# Reshaping a nanobody against a bacterial antiterminator

The target is the glycerol-3-phosphate responsive antiterminator of a Clostridiaceae bacterium. The site is a mostly helical surface, with nonpolar side chains set among polar and charged ones.

Target sequence: MLNNEFMNQLNRSPVIFSMKDEQNFKRAVLSDYKILFFLFGDIATIADHISLAKQHGKIVFVHLDLINGMASHEAAVEFISKYTDADGVISTKPRLLRYAKKFDLLTILRIFMLDSMAFENGIYNIEHCEPDLVEILPGIATKSFALVREHCDLPLIAGGFIRNQKDMLDAISAGASAVSSTRFELHKVNKAIADSFDSKEEE

Starting nanobody: QLQLVESGGGLVQAGGSLRLSCTASGSGIYMGWFRQGPGKEREFVAYIGVEGGDTYYADSVKGRFTISRDNAKNTLYLQMNSLKSEDTAVYYCAALYNYRGKLHFVWGKGTRVTVSS

Folding the sequences together gives this model.
């Protein structure tokens, strides 16, 4: 379940780093990124990677559909909950996310806004799995955020094609709470935002 | 809520220059300009970060427009040079700012720029 502590971290660090390989992970774990998406992994190593990220104070989500050696099955949710320290999971499959809520994992439903049928399916899945957050792809299709907002008040994450500050600011201005990106250099946006929160407290 | 007041709009001949200002009631983390031309949707023009060096421009204005900010006065500027008729629009100041631990995005009321041939 979403809580104030997580939302505070999301507001302070709204650029989420999406890791697609081991090199991304090695950079991210030592960086000032706070929230990380595992969009890669292997059943043999994912628990150790998550443990290391948690030791460095990260909030971590695992994309269930992208871990080698794991079937898209409820048992994958149980494995992540029981044998890893992950904070949450990402999936396109509402059934897996409904199951994950039983284990006190944060849930992100991933929706691809390719056409009107994909939009309708996405809205249906939101209503029937009640995720904690929704990631909308592509993140530069910012008109879709208003359409989704007509049907839910959940925090929205803009994913895909977020390559620079402009793409991030466009998504936020259109109603996203956060963005996810594979562009490591965007960590500087998180720093600027966090400094604003810290400066206000000191004054 | 952060208040944004634009000024500096007006009528200018093609090839001319104009400087827009936006006075803010507080500090924005990122500040920028959008514009809306006749019969068009609002579009991005430029953004600038809190320290002034982190700028981004739409391709249509690169090399002609310069965004800047004076943090001591909480004022954002847009210097518009080599103006074209396509630059005719209402220009809106915008800001991303922190209020009570949450990020907000706010718009000003706009200032009209008309570029005549």
């Amino acid at each position: 379940m979403l809580n104030n502590e997580f939302m505070n971290q999301l507001n302070r660090s709204p650029v989420i780093f999406s890791m697609k390989d081991e090199q991304n992970f090695k950079r991210a774990v030592l960086s000032d990124y706070k929230i990380l998406f595992f969009l890669f992994g292997d059943i043999a190593t994912i628990a150790d990677h998550i443990s290391l990220a948690k030791q460095h104070g990260k909030i971590v989500f695992v994309h269930l559909d992208l871990i080698n050696g794991m079937a898209s099955h409820e048992a994958a949710v149980e494995f992540i909950s029981k044998y890893t320290d992950a904070d949450g999971v990402i999936s396109t499959k509402p059934r897996l996310l409904r199951y994950a809520k039983k284990f006190d994992l944060l849930t992100i439903l991933r929706i691809f806004m390719l056409d009107s049928m994909a939009f309708e399916n996405g809205i249906y899945n939101i209503e029937h799995c009640e995720p904690d957050l929704v990631e909308i792809l592509p993140g530069i299709a910012t008109k879709s955020f208003a359409l989704v907002r007509e049907h839910c008040d959940l925090p929205l994450i803009a994913g895909g094609f977020i390559r620079n500050q402009k793409d991030m600011l466009d998504a936020i201005s259109a109603g996203a709470s956060a963005v996810s990106s594979t562009r490591f250099e965007l960590h500087k946006v998180n720093k600027a935002i966090a400094d604003s929160f810290d400066s206000k407290e000191e004054e | 809520q952060l208040q944004l007041v634009e000024s500096g709009g007006g009528l200018v001949q093609a090839g001319g220059s104009l400087r827009l200002s936006c006075t803010a009631s507080g500090s924005g983390i990122y500040m920028g300009w959008f514009r809306q031309g006749p019969g068009k949707e609002r579009e991005f023009v430029a953004y600038i970060g809190v320290e002034g060096g982190d700028t981004y421009y739409a391709d249509s204005v690169k090399g002609r427009f310069t965004i800047s900010r004076d943090n001591a006065k909480n004022t954002l500027y847009l210097q518009m040079n080599s103006l074209k008729s396509e630059d005719t629009a209402v220009y809106y100041c915008a800001a991303l700012y922190n209020y009570r631990g949450k990020l907000h995005f706010v718009w000003g009321k706009g200032t009209r720029v008309t570029v005549s041939s």

Numbering runs sequentially along each chain, not by an antibody scheme. Initially, the binder's Ile29, Tyr30 and Leu103 meet nonpolar target residues, including Leu169 and Ile193, while its Glu41 forms a salt bridge with target Lys143. All structures and binding outcomes here are computational estimates, not measurements.

Each variant is compared with the working design, the best so far.

## 1. G49I

What happens when binder Gly49, near the start of CDR2, becomes isoleucine?

Prediction: The variant is far inferior by the score. Gly49 has no stable target contact, yet with isoleucine the binder cannot be placed reliably. The fold may need glycine's small size or flexibility here.

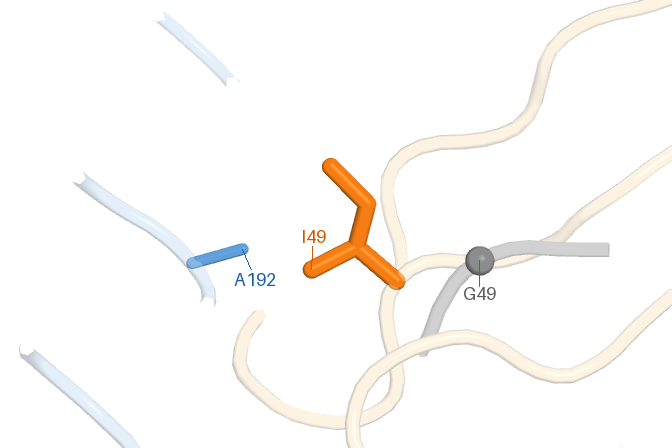
G49I near target Ala192, with the old side chain gray, the new one orange and the target blue. Throughout, dashed lines are the polar contacts of just the one model drawn; a bond that most other predictions lack is treated as absent in the text.

## 2. N98R

How does arginine fare in place of Asn98, in the binder's CDR3?

Prediction: Predicted affinity is essentially unchanged. Packing against target Phe197 gives way to a hydrogen bond with the backbone of target Ser196, apparently an even trade. Asn98 stays.

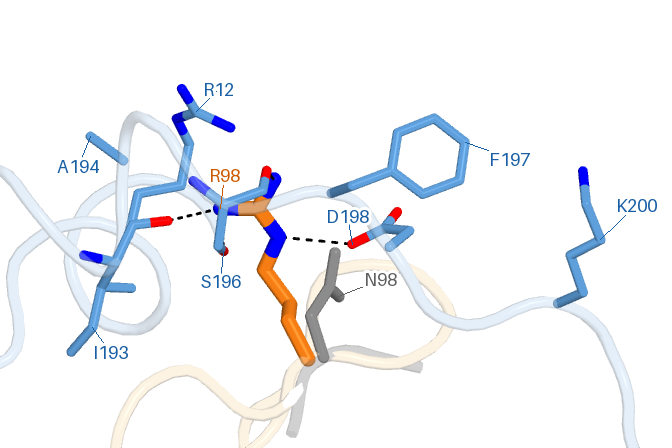
N98R beside target Ser196, Phe197 and Lys200.

## 3. G101Y

What does tyrosine do in place of the binder's CDR3 residue Gly101?

Prediction: The replacement is expected to make little difference and is not kept. Glycine's backbone hydrogen-bonds to target Asn11, whereas tyrosine rests against target Phe197, perhaps offsetting that loss.

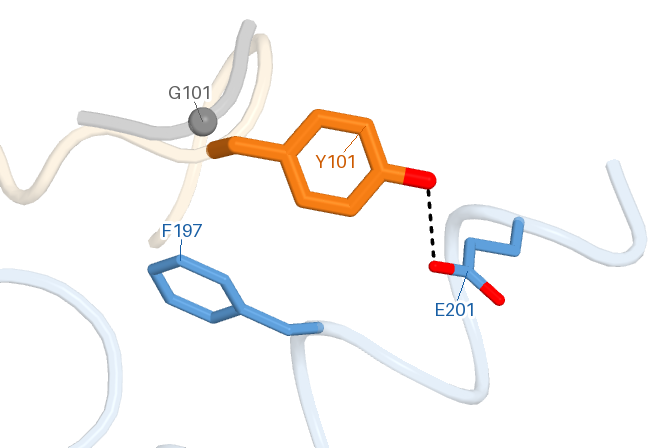
G101Y with target Phe197 and Glu201.

## 4. F105R

What follows when binder Phe105, late in CDR3, becomes arginine?

Prediction: Predicted affinity decreases sharply. Phenylalanine lies against target Ser173, while the arginine variant has no dependable binding geometry. A charge may be poorly tolerated near target Leu169.

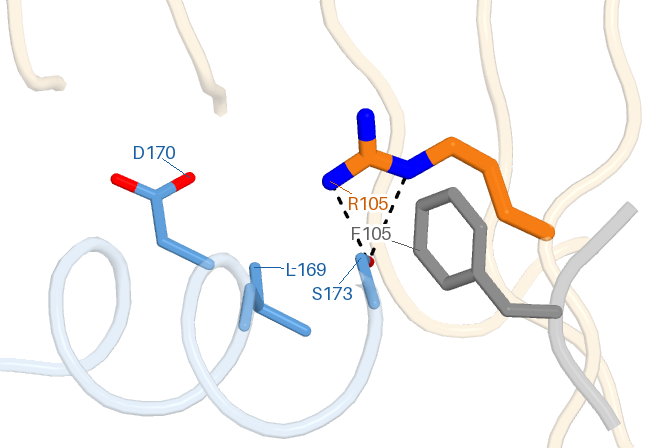
F105R with target Leu169, Asp170 and Ser173.

## 5. N98I

How does isoleucine compare with asparagine at binder position 98?

Prediction: It is superior by the score, and N98I enters the working design. Asparagine touches only target Phe197; isoleucine also reaches Ser196 and Lys200, and its hydrocarbon plausibly suits the ring and lysine's nonpolar stem. Elsewhere, binder Tyr47 gains a hydrogen bond to target Asp170, and binder Leu103 a backbone hydrogen bond to target Asn11.

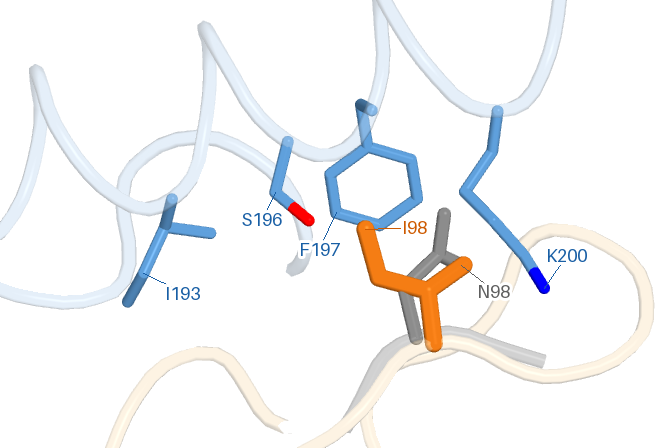
N98I among target Ile193, Ser196, Phe197 and Lys200.

## 6. L103E

What is the effect of glutamate replacing Leu103 in the binder's CDR3?

Prediction: It is expected to hurt badly. Besides its backbone bond, leucine nestles against target Pro14 and Ile193. With glutamate, no convincing complex emerges, probably because burying a charge in this nonpolar patch is costly.

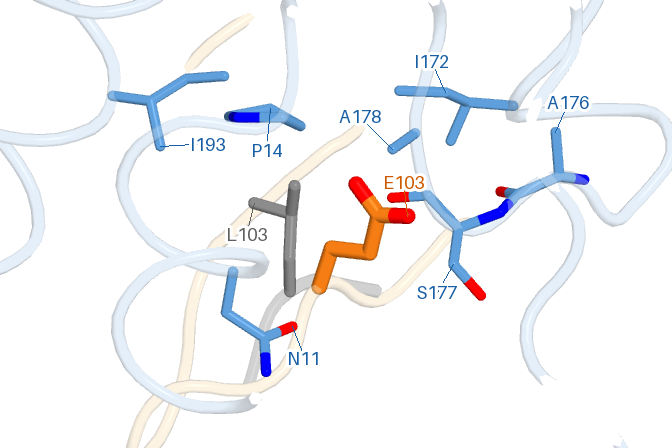
L103E laid onto the earlier design's pose, near target Asn11, Pro14 and Ile193.

## 7. Y56K

What if binder Tyr56, on the strand following the CDR2 loop, becomes lysine?

Prediction: Predicted affinity decreases. Tyrosine leans on target Asn164 and Lys166, whereas lysine finds no lasting partner, possibly because Lys166 repels it. Binder Tyr47 switches its hydrogen bond from target Asp170 to Gln165, and the bond to target Asn11 disappears.

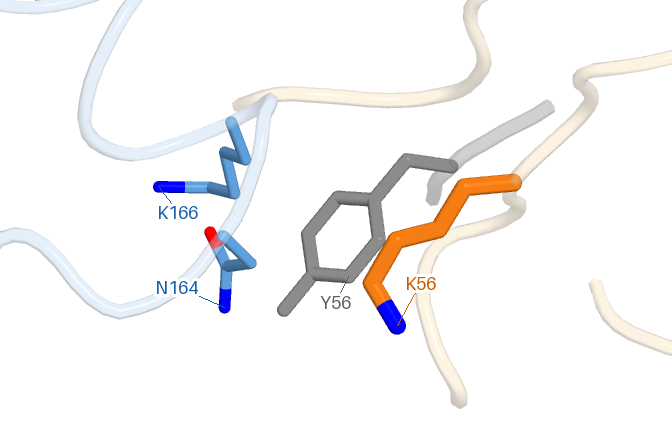
Y56K beside target Asn164 and Lys166.

## 8. F105H

How does histidine perform in place of binder Phe105?

Prediction: By the score, it is greatly inferior. Phenylalanine's contact with target Ser173 gives way to an uncertain placement of the whole binder, suggesting that a smaller, more polar ring is no substitute.

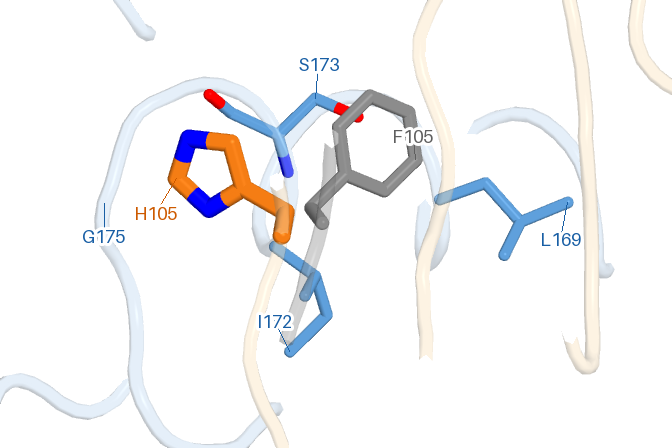
F105H with target Leu169, Ile172 and Ser173.

## 9. I98L

What changes when binder Ile98 becomes its isomer, leucine?

Prediction: The replacement is expected to hurt. Leucine keeps target Phe197 but loses Ser196 and Lys200, and binder Leu103 loses its bond to target Asn11. Since size is unchanged, the position of the branch probably matters.

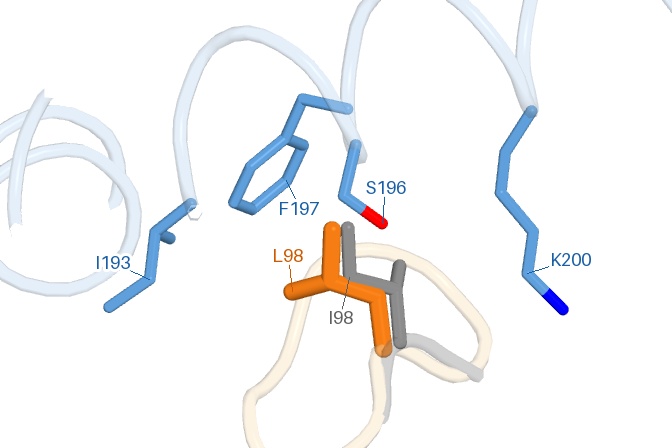
I98L near target Ser196, Phe197 and Lys200.

## 10. I98A

What comes of shortening binder Ile98 to alanine?

Prediction: Predicted affinity holds roughly level, so Ile98 stays. Of isoleucine's target partners, alanine retains only Phe197. Binder Gly101 takes over the bond to target Asn11, and binder Tyr47 trades its bond to target Asp170 for contact with Gln165. The contacts do not clearly explain why alanine is tolerated when leucine is not.

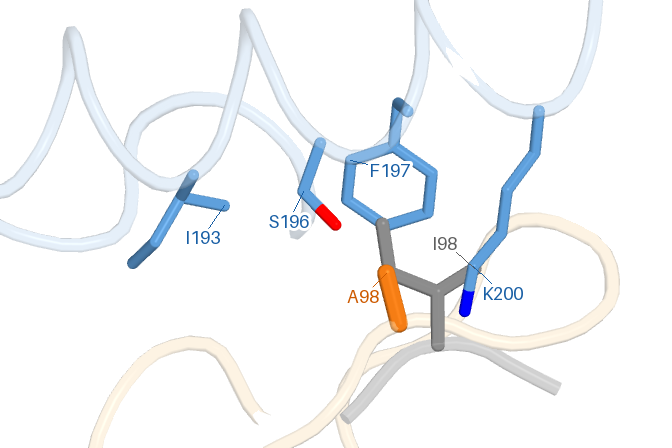
I98A near target Ser196, Phe197 and Lys200.

## 11. F105I

How does isoleucine serve in place of binder Phe105?

Prediction: The variant is inferior by the score. Isoleucine touches target Leu169 and Ile172 as well as Ser173, but the hydrogen bond to target Asp170 is lost, and the one to Asn11 shifts from binder Leu103 to Gly101. More local contact need not mean a better overall fit.

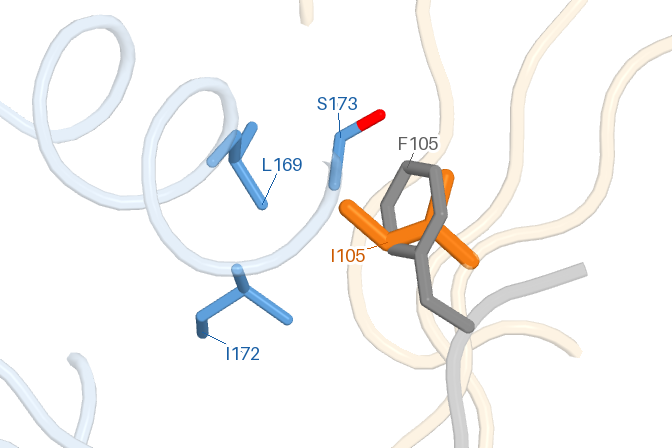
F105I with target Leu169, Ile172 and Ser173.

## 12. I98P

What results when binder Ile98 becomes proline?

Prediction: Predicted affinity increases greatly, and the working design takes on Pro98. Proline keeps target Ser196 and Phe197, while target Lys200 passes to binder Tyr97. Binder Asp54 also settles against target Gln165. These modest shifts hardly explain the gain; proline's ring may hold CDR3 in a shape suited to the helix.

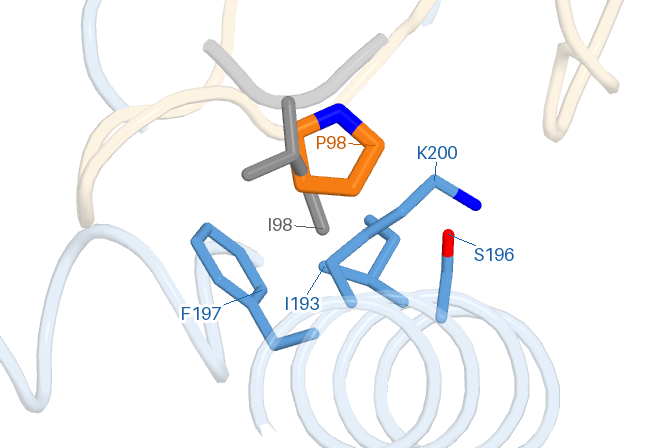
I98P among target Ile193, Ser196, Phe197 and Lys200.

## 13. Y47V

What happens when binder Tyr47, just before the CDR2 loop, becomes valine?

Prediction: A large decrease in predicted affinity follows. Tyrosine spans target Lys166 and Leu169 and hydrogen-bonds to Asp170. Valine keeps only Leu169, presumably for lack of reach and a hydroxyl. Binder Tyr30 also loses a hydrogen bond to target Gln165, and added packing by binder Leu96 and Pro98 does not compensate.

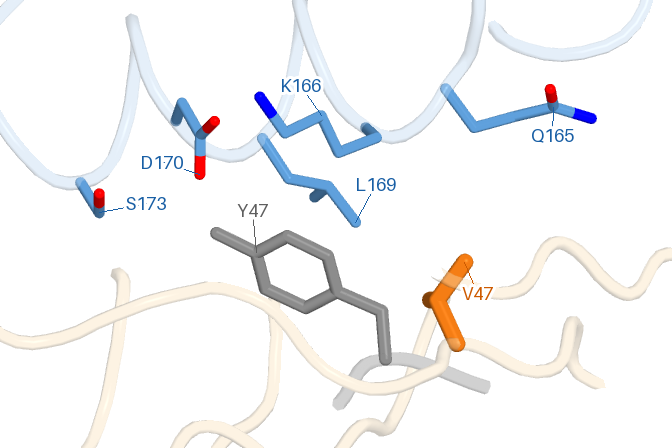
Y47V with target Lys166, Leu169 and Asp170.

## 14. G28A

What does alanine do in place of Gly28, in the binder's CDR1?

Prediction: The two designs are comparable by the score, and Gly28 remains. Neither residue consistently touches the target. Nearby contacts rearrange to little effect, with target Lys200 leaving binder Tyr97 for Ser27 and Pro98.

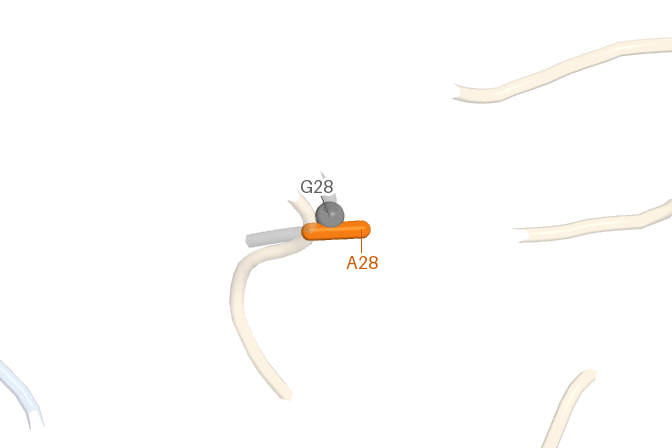
G28A, with no target residue close enough to draw.

## 15. F105S

How does serine fare in place of binder Phe105?

Prediction: It is expected to hurt severely. Without the ring against target Ser173, the binder has no trustworthy modelled position. Serine is probably too small and polar to cover this surface.

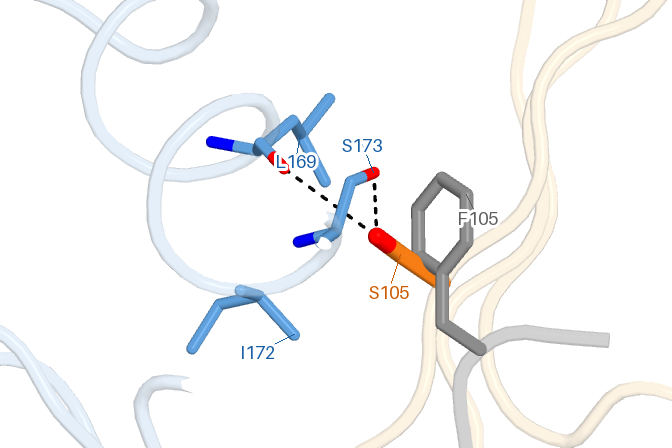
F105S with target Leu169, Ile172 and Ser173.

## 16. E51K

What follows from reversing the charge of Glu51, in the binder's CDR2?

Prediction: Predicted affinity scarcely moves, so Glu51 is retained. Neither glutamate nor lysine engages the target steadily, which likely explains the indifference, although binder Pro98 picks up target Lys200.

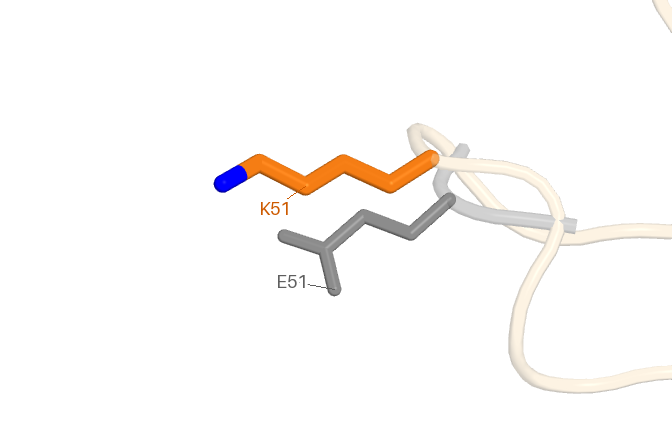
E51K, with no target residue near enough to show.

## The resulting design

The best design differs from the start only by N98P, reached through isoleucine. It is far superior to the starting nanobody by the score, and its interface is predicted with confidence.

Final sequence: QLQLVESGGGLVQAGGSLRLSCTASGSGIYMGWFRQGPGKEREFVAYIGVEGGDTYYADSVKGRFTISRDNAKNTLYLQMNSLKSEDTAVYYCAALYPYRGKLHFVWGKGTRVTVSS

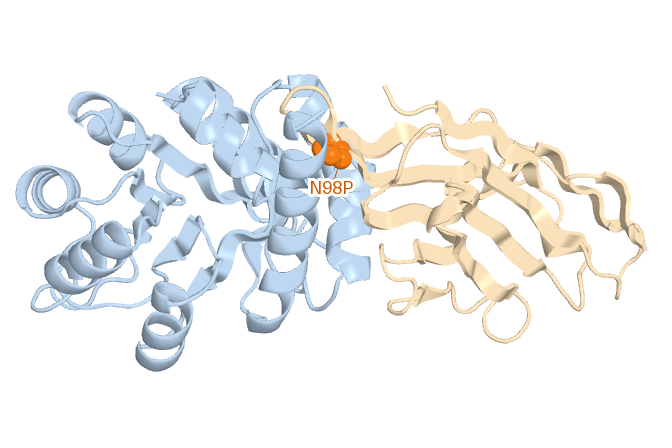
The whole final complex, with the target pale blue, the binder pale orange and the changed side chain, Pro98, as orange spheres.

## What this target wants from a binder

The predictions favor proline at binder position 98, against target Ser196 and Phe197, where shape seems to matter more than bulk. They also favor nonpolar Leu103 against target Pro14 and Ile193, and Phe105 over target Ser173, where even isoleucine falls short.

Tyrosine is preferred at binder position 47, reaching target Lys166, Leu169 and Asp170, and at 56, covering target Asn164 through Lys166. Binder Ile29, Tyr30, Glu41, Phe44, Asp54 and Tyr97 complete the modelled interface, though no variant tests them.

The predictions argue against glutamate at binder position 103, lysine at 56, polar or charged residues at 105, valine at 47, leucine at 98 and a bulky isoleucine in place of Gly49.